# Tuning an antibody Fv against a Streptomyces ArsR/SmtB regulator

A proline at the start of a helix sat in the middle of the site, with a strand and loop on one side and a partly charged helical surface on the other. The target was a metalloregulator of the ArsR/SmtB transcription factor family from Streptomyces, and the binder was an antibody Fv. All structures and binding effects described here were computed, and none was measured.

Target sequence: MATFFRALADPTRLKLLEFILGGERTTAECVTHAQISQPRVSVHLSCLTDCGYVTARRDGRRLLYSVGDPRVADLVLLARALAADNATLTCCPRIDPASPQGDDSR

Starting heavy and light variable domains: VH: QVQLVQSGAEVKKPGSSVKVSCKASGGTLEYYVVSWVRQAPGQGLEWMGGITLTNGKTNYAQKFQGRVTITADESSAYMELSSLRSEDTAVYYCATALWIHGRPYMFYWGQGTLVTVSS VL: DIQMTQSPSTLSASVGDRVTITCRASQNIDDDVAWYQQKPGKAPNLLIYKADTLQTGVPSRFSGSGSGTEFTLTISSLQPDDLATYYCQQVYAGYTFGQGTKVEVK

A model of the two together, with the target as the first chain:
């Protein structure tokens, strides 16, 4: 279970998962959305696939990514609601040494 | 779970328009396709159209092309049907679809809105 | 447009009976089929997606099968709570519903 949740702790990987929740996406679309290199996007997509957050199918020469289980959408939406409700709390500093307070959102 | 709450019943005259709203509670519509489905009394379900919220793209059933307009924001969707006729009397549902294996399945439905068209 | 033809239009069965509803597509739609239950006076409720996958919270007496053009919803042991109209739907290209099957419990 911890590894499953750790897959969502990367901001880029979470951004890609949310993008894929909104529709079926090619690798190229994911690259454009994440604005990082294709090799880095491919690593993130492989991680999401290996953890069961997304599935891939082949369409000719390209891969198309989508969510395979609707509970992934439920998980992400619930987490967003909880995070929004608690946005004023100081998050644990030990999780991110570079983020001392977690209260700098405006 | 997303919960969808629709606007109340309406009585309309032929030739007028109706706008039905659908509001998400307990979540956002951001990742969804919001579809509108109607059901005339004693009849089956009929898909009217939908909007994909990530890009604002609409898709309409051919039967309603030119009479239906679907719009949305992050928490609400709207369906407007113009040039109403008596045969447009129906219950109008909003439903949210998730993209599962690249196809949009309708997981969450509103309670329905009765629209009655009579002189 | 892809047509979905449902049979039977109405059926009546006793509690405990095995009930089978068939849906046929006018073309190959892979397994891109959903099944809905609509109780009198209520909104439809998703039972099955992707031809054979039960939605969360749906009783295990419901099952779906089929691929290509022929699809089946089965209730292994009919219960009084299963009094409803059942609809198939294709999501391959557009969102065409079958005409519905009204299930009456004796």
């Amino acid at each position: 279970m911890a590894t499953f949740f750790r897959a969502l702790a990367d901001p880029t990987r979470l951004k890609l998962l949310e993008f894929i929740l909104g529709g079926e996406r090619t690798t190229a679309e994911c690259v454009t959305h994440a604005q990082i290199s294709q090799p880095r996007v491919s690593v993130h997509l492989s991680c999401l696939t290996d953890c069961g957050y997304v599935t891939a199918r082949r369409d000719g020469r390209r891969l198309l990514y989508s969510v395979g289980d609707p509970r992934v959408a439920d998980l992400v939406l619930l987490a967003r609601a909880l995070a929004a409700d608690n946005a004023t709390l100081t998050c644990c500093p030990r999780i991110d040494p570079a983020s001392p307070q977690g209260d700098d959102s405006r | 779970q997303v919960q969808l709450v629709q606007s109340g019943a309406e009585v309309k005259k032929p030739g007028s328009s109706v706008k039905v709203s659908c509001k998400a509670s307990g979540g956002t519509l951001e990742y969804y396709v919001v579809s509108w489905v109607r059901q005339a009394p004693g009849q089956g379900l009929e898909w009217m159209g939908g909007i994909t919220l990530t890009n604002g793209k609409t898709n309409y059933a051919q039967k309603f092309q030119g009479r239906v307009t679907i719009t949305a924001d992050e928490s609400s969707a709207y369906m407007e049907l113009s040039s109403l006729r008596s045969e447009d009397t129906a219950v109008y549902y909003c439903a949210t679809a998730l993209w599962i294996h690249g196809r949009p399945y309708m997981f969450y439905w509103g309670q329905g809105t009765l629209v009655t068209v009579s002189s | 447009d892809i047509q979905m033809t449902q049979s039977p239009s109405t059926l009546s069965a006793s509690v405990g009976d095995r009930v089978t509803i068939t849906c046929r597509a006018s073309q190959n739609i892979d397994d891109d089929v959903a099944w809905y239950q609509q109780k009198p006076g209520k909104a439809p409720n998703l039972l099955i997606y992707k031809a054979d996958t039960l939605q969360t919270g749906v009783p295990s007496r419901f099952s779906g099968s089929g691929s290509g053009t022929e699809f089946t919803l089965t209730i292994s042991s009919l219960q009084p709570d299963d009094l409803a109209t059942y609809y198939c739907q294709q999501v391959y290209a557009g969102y065409t519903f079958g005409q519905g099957t009204k299930v009456e419990v004796k």

Residues are numbered sequentially along each chain, without an antibody numbering scheme. Each mutant was made from, and compared with, the parent sequence, meaning the best design up to that point.

## CDR-H3 and its neighbor CDR-H2

The first swap, heavy Leu98→Ile, altered a CDR-H3 side chain that rested against the target's Pro70 and Ala73. The mutant scored far below the parent sequence and could not be placed reliably on the target. Since the two residues are isomers, shape was the likely cause: isoleucine branches next to the backbone, where there may have been little room.

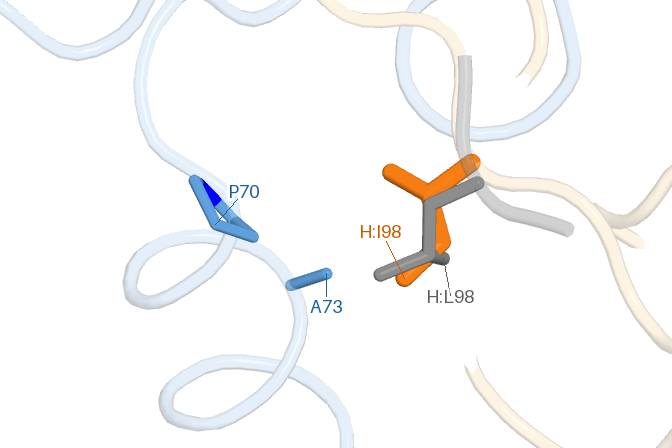
Heavy Leu98→Ile beside target Pro70 and Ala73, with the old side chain gray, the new one orange and target residues blue. In every panel, a dashed line is a polar contact in that particular model; the discussion ignores those that don't recur across predictions.

Heavy Gly102→His added a side chain where only the backbone had bonded to target Ser66. The score was essentially unchanged, and the swap was dropped. Histidine kept that bond, hydrogen-bonded to target Glu24 and Thr55, and lay against the strand around Arg57. However, the pose shifted, breaking the salt bridge from heavy Glu30 to target Arg80. Gains and losses apparently cancelled.

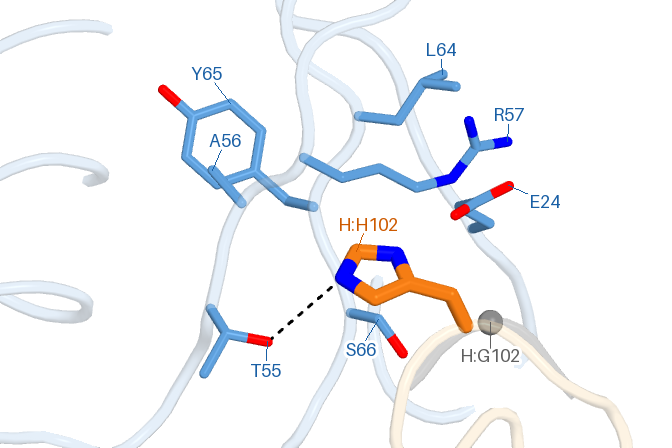
Heavy Gly102→His with target Glu24, Thr55, Arg57 and Ser66.

Heavy Trp99→Leu replaced a ring that covered target Gly22 and Gly23 and hydrogen-bonded to the Gly22 backbone. The modelled interaction got weaker, and the pose became uncertain. Glycines leave the backbone exposed, a flat surface that a broad indole probably covered better than leucine could.

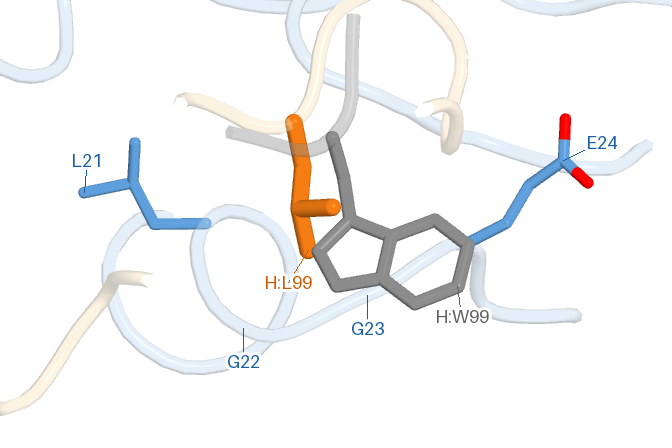
Heavy Trp99→Leu at the target segment from Leu21 to Glu24.

The next mutant combined heavy Thr54→Lys with light Asp31→Asn. The threonine, in CDR-H2, had touched target Gly22 and bonded to its backbone, while the aspartate had no lasting contact. The pair was computed to be unfavorable, and no dependable pose emerged. Lysine may have brought unwelcome bulk and positive charge near target Arg25, although neither swap was tested alone.

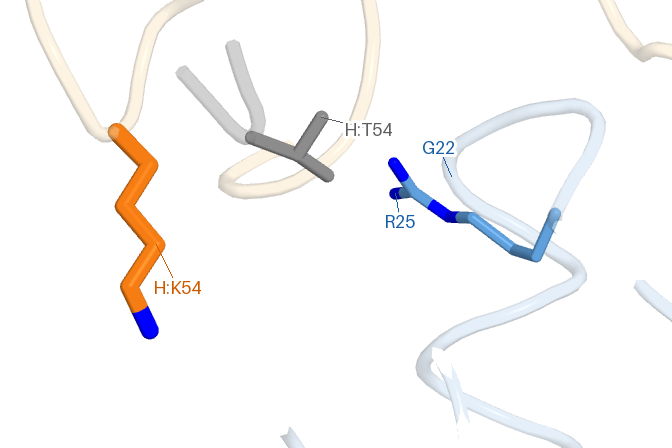
Heavy Thr54→Lys, overlaid on the parent pose, near target Gly22 and Arg25.

Heavy His101→Gly removed a side chain that lay against target Thr55 and Gly68, from a residue also hydrogen-bonded to the backbones of Val67 and Gly68. This was expected to reduce affinity, and it left the binding mode unresolved. Glycine can still form backbone bonds, so the loss of the ring's packing, perhaps with added loop flexibility, was a plausible cause.

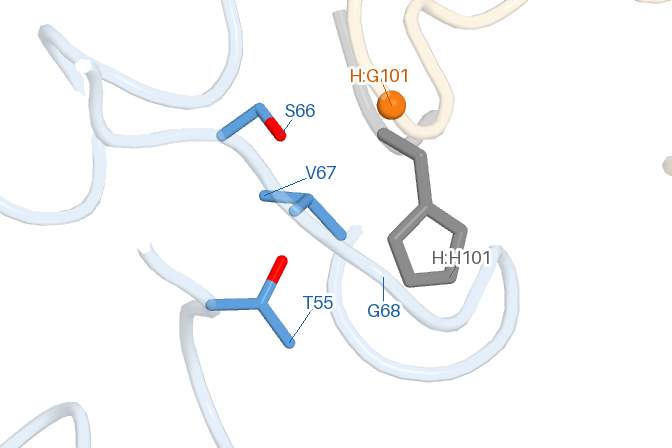
Heavy His101→Gly with target Thr55, Ser66, Val67 and Gly68.

Heavy Thr54→Ser and heavy Trp99→Leu together changed both residues that hydrogen-bonded to target Gly22. The mutant scored below the parent sequence and lacked a trustworthy pose. Because the leucine had already been unfavorable alone, this revealed little about the serine.

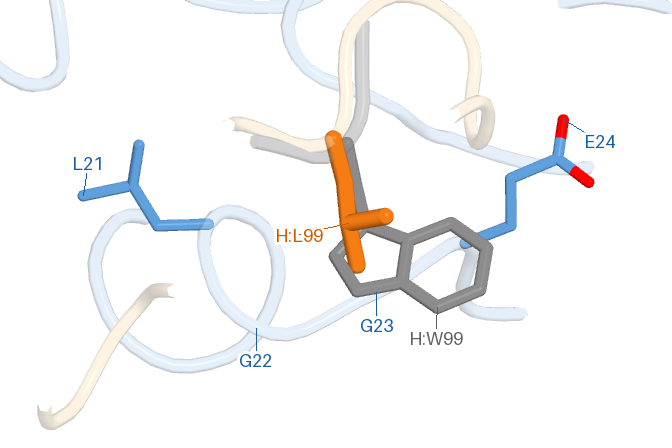
Heavy Trp99→Leu, from the double mutant, beside target Gly22 and Gly23.

Heavy His101→Glu put an acid in place of the ring beside target Thr55 and Gly68. The modelled interaction weakened, again with no settled pose. Neither glycine nor glutamate had matched histidine, which suggested that the ring itself suited this uncharged patch.

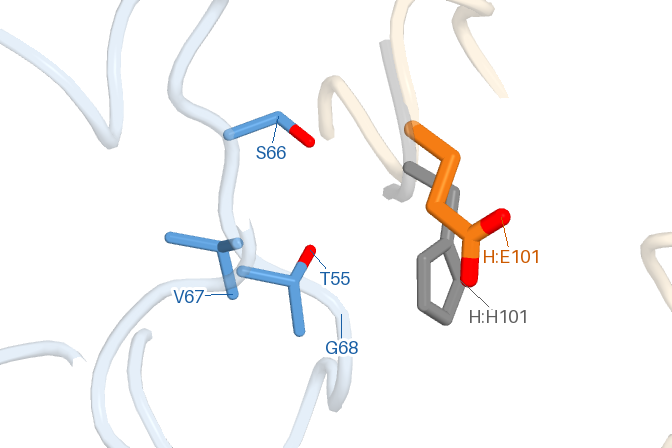
Heavy His101→Glu with target Thr55, Val67 and Gly68.

## CDR-H1 and CDR-H2 along the helices

Heavy Thr28→Tyr enlarged a CDR-H1 residue that only grazed target Leu77 and Arg80. The computed effect was neutral, so threonine stayed. The tyrosine merely brushed Leu77, while heavy Tyr31 traded packing against target Arg80 for Val76. The position seemed too peripheral for a larger ring to help.

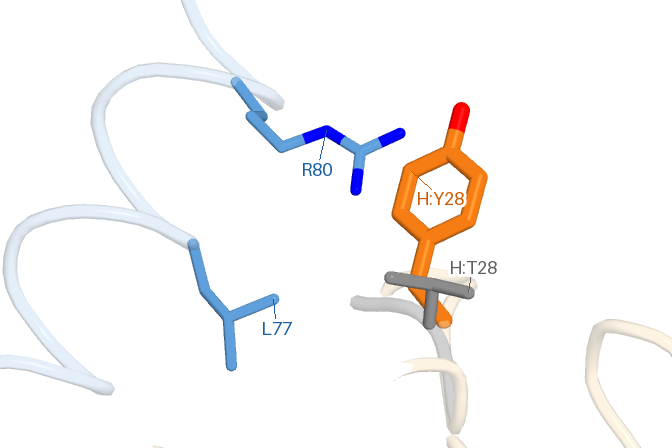
Heavy Thr28→Tyr near target Leu77 and Arg80.

Heavy Thr54→Ile replaced the residue bonded to target Gly22 with a purely hydrophobic one. The swap was computed to be unfavorable, and the model gave no reliable placement. Isoleucine is larger and has no hydroxyl, so it probably fitted poorly against the exposed backbone.

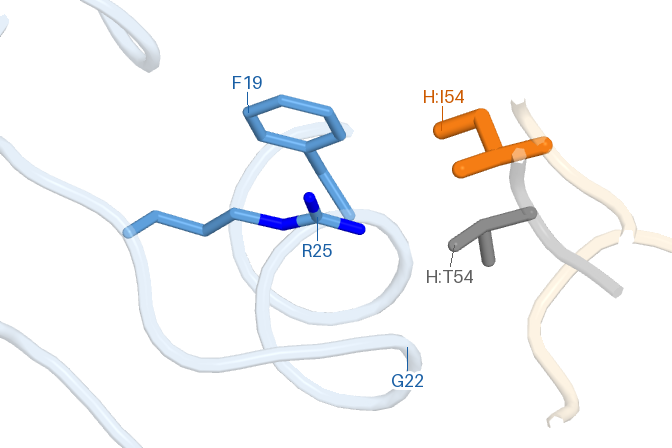
Heavy Thr54→Ile with target Phe19, Gly22 and Arg25.

Heavy Thr54→Ser, now alone, removed a methyl group from the same contact with target Gly22. This mutant scored above the parent sequence and replaced it. Serine retained both the packing and the backbone hydrogen bond, and added a bond to target Arg25. Without the methyl, the hydroxyl was presumably freer to reach both partners. A small hydroxyl-bearing residue also made sense of the lysine and isoleucine results.

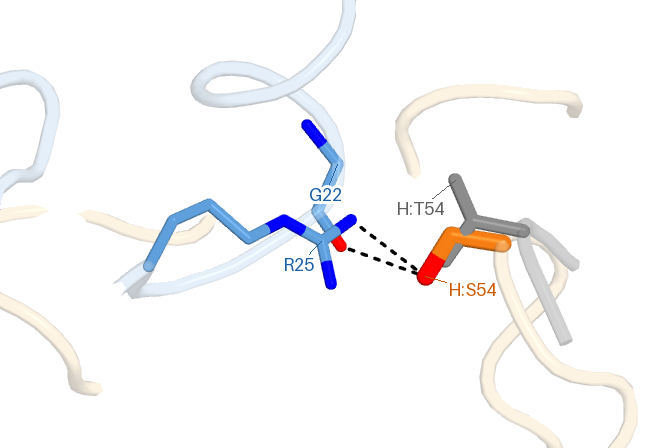
Heavy Thr54→Ser between target Gly22 and Arg25.

On the new parent sequence, heavy Glu30→Gln neutralized the salt-bridge partner of target Arg80. Predicted affinity hardly moved, and glutamate was retained. Glutamine made no persistent contact, and heavy Tyr31 also lost its hydrogen bond to Arg80. The contacts did not explain this tolerance, though exposed salt bridges often contribute little because water competes for the charges.

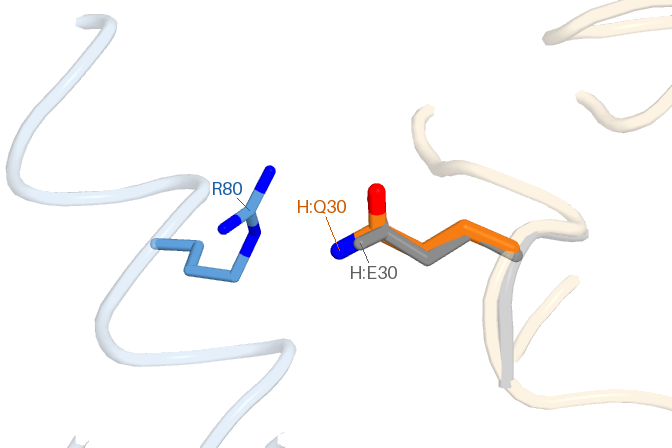
Heavy Glu30→Gln beside target Arg80.

Heavy Tyr31→Lys was paired with heavy Gly102→Asn. The tyrosine had hydrogen-bonded to target Glu18 and Arg80 and nestled among Leu21, Val76 and Leu77; the glycine had bonded to Ser66. The modelled interaction became much weaker, with no credible pose. Replacing an aromatic ring with a charge on that largely hydrophobic patch was the likelier cause, since position 102 had tolerated histidine, but the swaps were not separated.

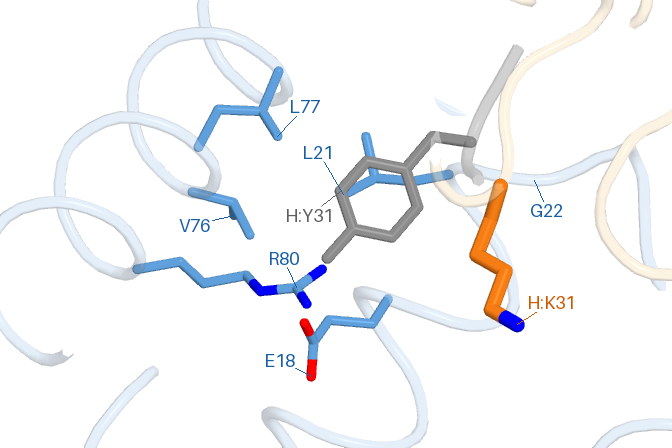
Heavy Tyr31→Lys, overlaid on the parent pose, among target Glu18, Leu21, Val76, Leu77 and Arg80.

## The rim around target Pro70

Heavy Leu98→Arg and heavy Tyr108→Trp changed the residue against target Pro70 and Ala73 and the one hydrogen-bonded to Asp74. Together they were expected to reduce affinity. Arginine touched Pro70, bonded to its backbone and formed a salt bridge with Asp74, but lost Ala73. Tryptophan found no steady partner, and heavy His101 lost its bond to target Gly68. The new polar contacts apparently did not repay these losses, though either swap could have been responsible.

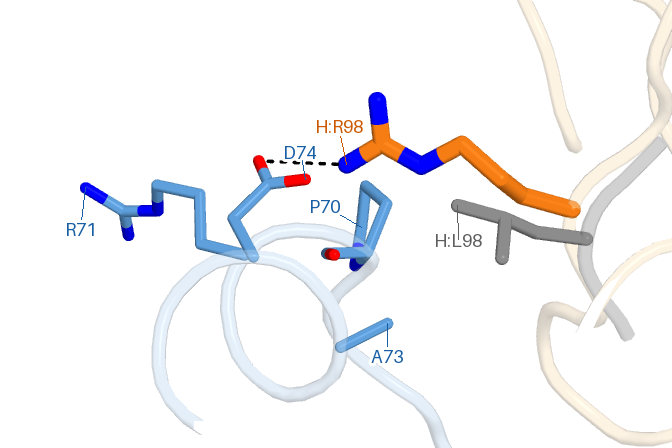
Heavy Leu98→Arg with target Pro70, Ala73 and Asp74.

Light Tyr49→Phe took the hydroxyl off a framework ring that leaned on target Pro70. The mutant scored level with the parent sequence and was not kept. Phenylalanine made the same contact, implying that the hydroxyl added little.

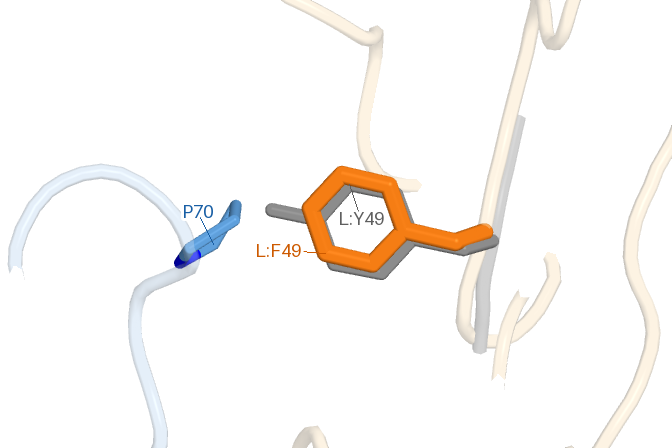
Light Tyr49→Phe against target Pro70.

Heavy Phe107→Leu trimmed another neighbor of target Pro70. The modelled interaction got stronger, and this mutant became the parent sequence. Leucine still touched the proline, while heavy Leu98 reached target Val67 and heavy His101 gained a backbone bond to Ser66. Heavy Trp99 lost its hold on target Gly22, and heavy Glu30 approached the like-charged Glu18. The smaller side chain may have let CDR-H3 settle more favorably overall.

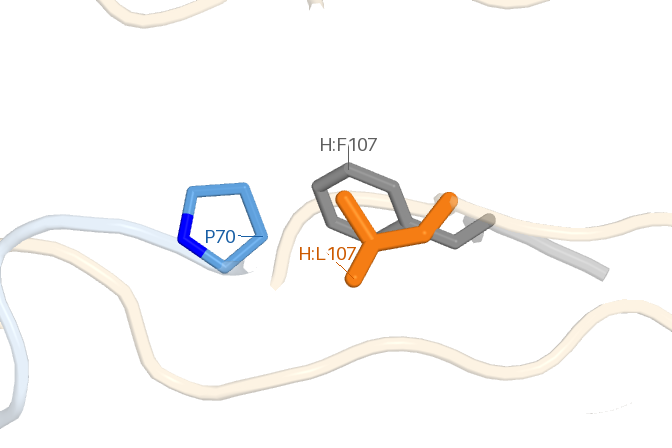
Heavy Phe107→Leu against target Pro70.

Heavy Val33→Thr, at a position with no consistent target contact, came with heavy Leu107→Val, which further shortened the residue against Pro70. The mutant fell far below the parent sequence and had no well-defined pose. Valine may have been too short or awkwardly branched, or the polar threonine may have disturbed the Fv's own packing.

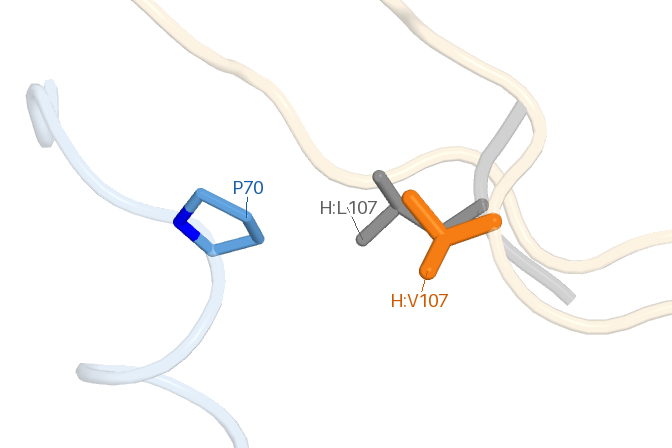
Heavy Leu107→Val, overlaid on the parent pose, near target Pro70.

Light Gln55→Phe changed a CDR-L2 residue that only skimmed target Pro70, and it was accompanied by light Gly94→Leu in CDR-L3, which had no steady contact. The pair was expected to enhance affinity and was kept. Phenylalanine now packed against the proline, whereas Leu94 still had no stable partner. Heavy Leu98 traded target Val67 for Leu21, heavy Trp99 reached Glu24, heavy Ile100 left Gly68, and the heavy Gln1 backbone bonded to Asp74. Aromatic rings pack well on proline, making Phe55 the more obvious explanation, but an indirect effect of Leu94 was not excluded.

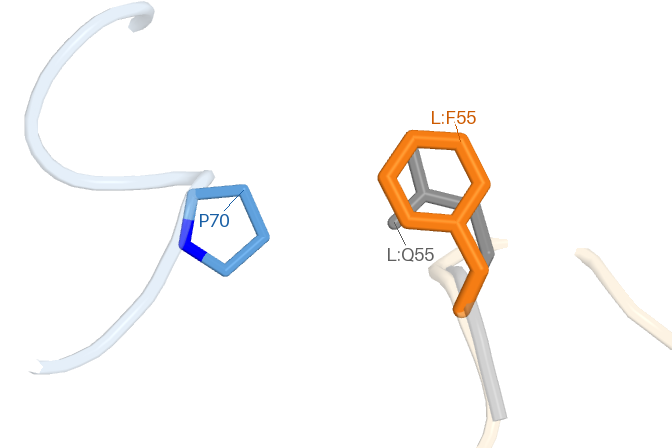
Light Gln55→Phe against target Pro70.

## What the predictions favored

The best design carried heavy Thr54→Ser and Phe107→Leu with light Gln55→Phe and Gly94→Leu. It scored far above the starting Fv and had a confidently predicted interface.

Final sequence: VH: QVQLVQSGAEVKKPGSSVKVSCKASGGTLEYYVVSWVRQAPGQGLEWMGGITLSNGKTNYAQKFQGRVTITADESSAYMELSSLRSEDTAVYYCATALWIHGRPYMLYWGQGTLVTVSS VL: DIQMTQSPSTLSASVGDRVTITCRASQNIDDDVAWYQQKPGKAPNLLIYKADTLFTGVPSRFSGSGSGTEFTLTISSLQPDDLATYYCQQVYALYTFGQGTKVEVK

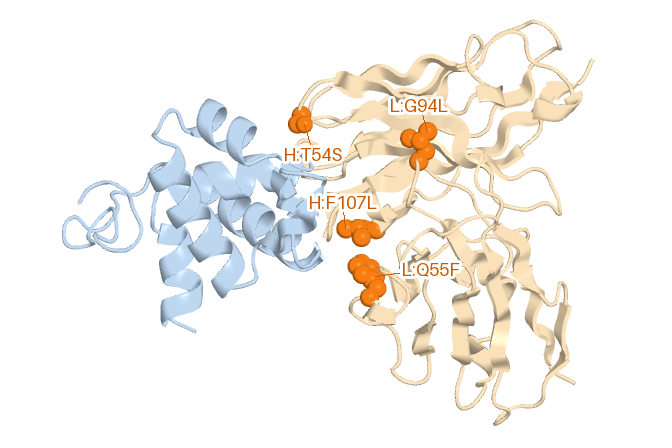
The final complex, with the target pale blue, the binder pale orange and the side chains that differ from the start as orange spheres.

Above all, the predictions favored a fitted hydrophobic collar around target Pro70: leucines at heavy 98 and 107, the untested heavy Ile100, and aromatic rings at light 49 and probably light 55. Along the target's backbone, they favored heavy Trp99 by Gly23, heavy His101 by Thr55 and Gly68, and a small hydroxyl at heavy 54 between Gly22 and Arg25. Heavy Tyr31 and Tyr108 appeared worth keeping for the helical surface and Asp74, although each was changed only in a double mutant.

Swaps at heavy 28, 30 and 102 made little difference when tested alone. The models argued against isoleucine at heavy 98, possibly valine at heavy 107, bulk at heavy 54, and loss of the rings at heavy 99 and 101. Added polar contacts were no guarantee of better predicted affinity when they came at the expense of existing ones.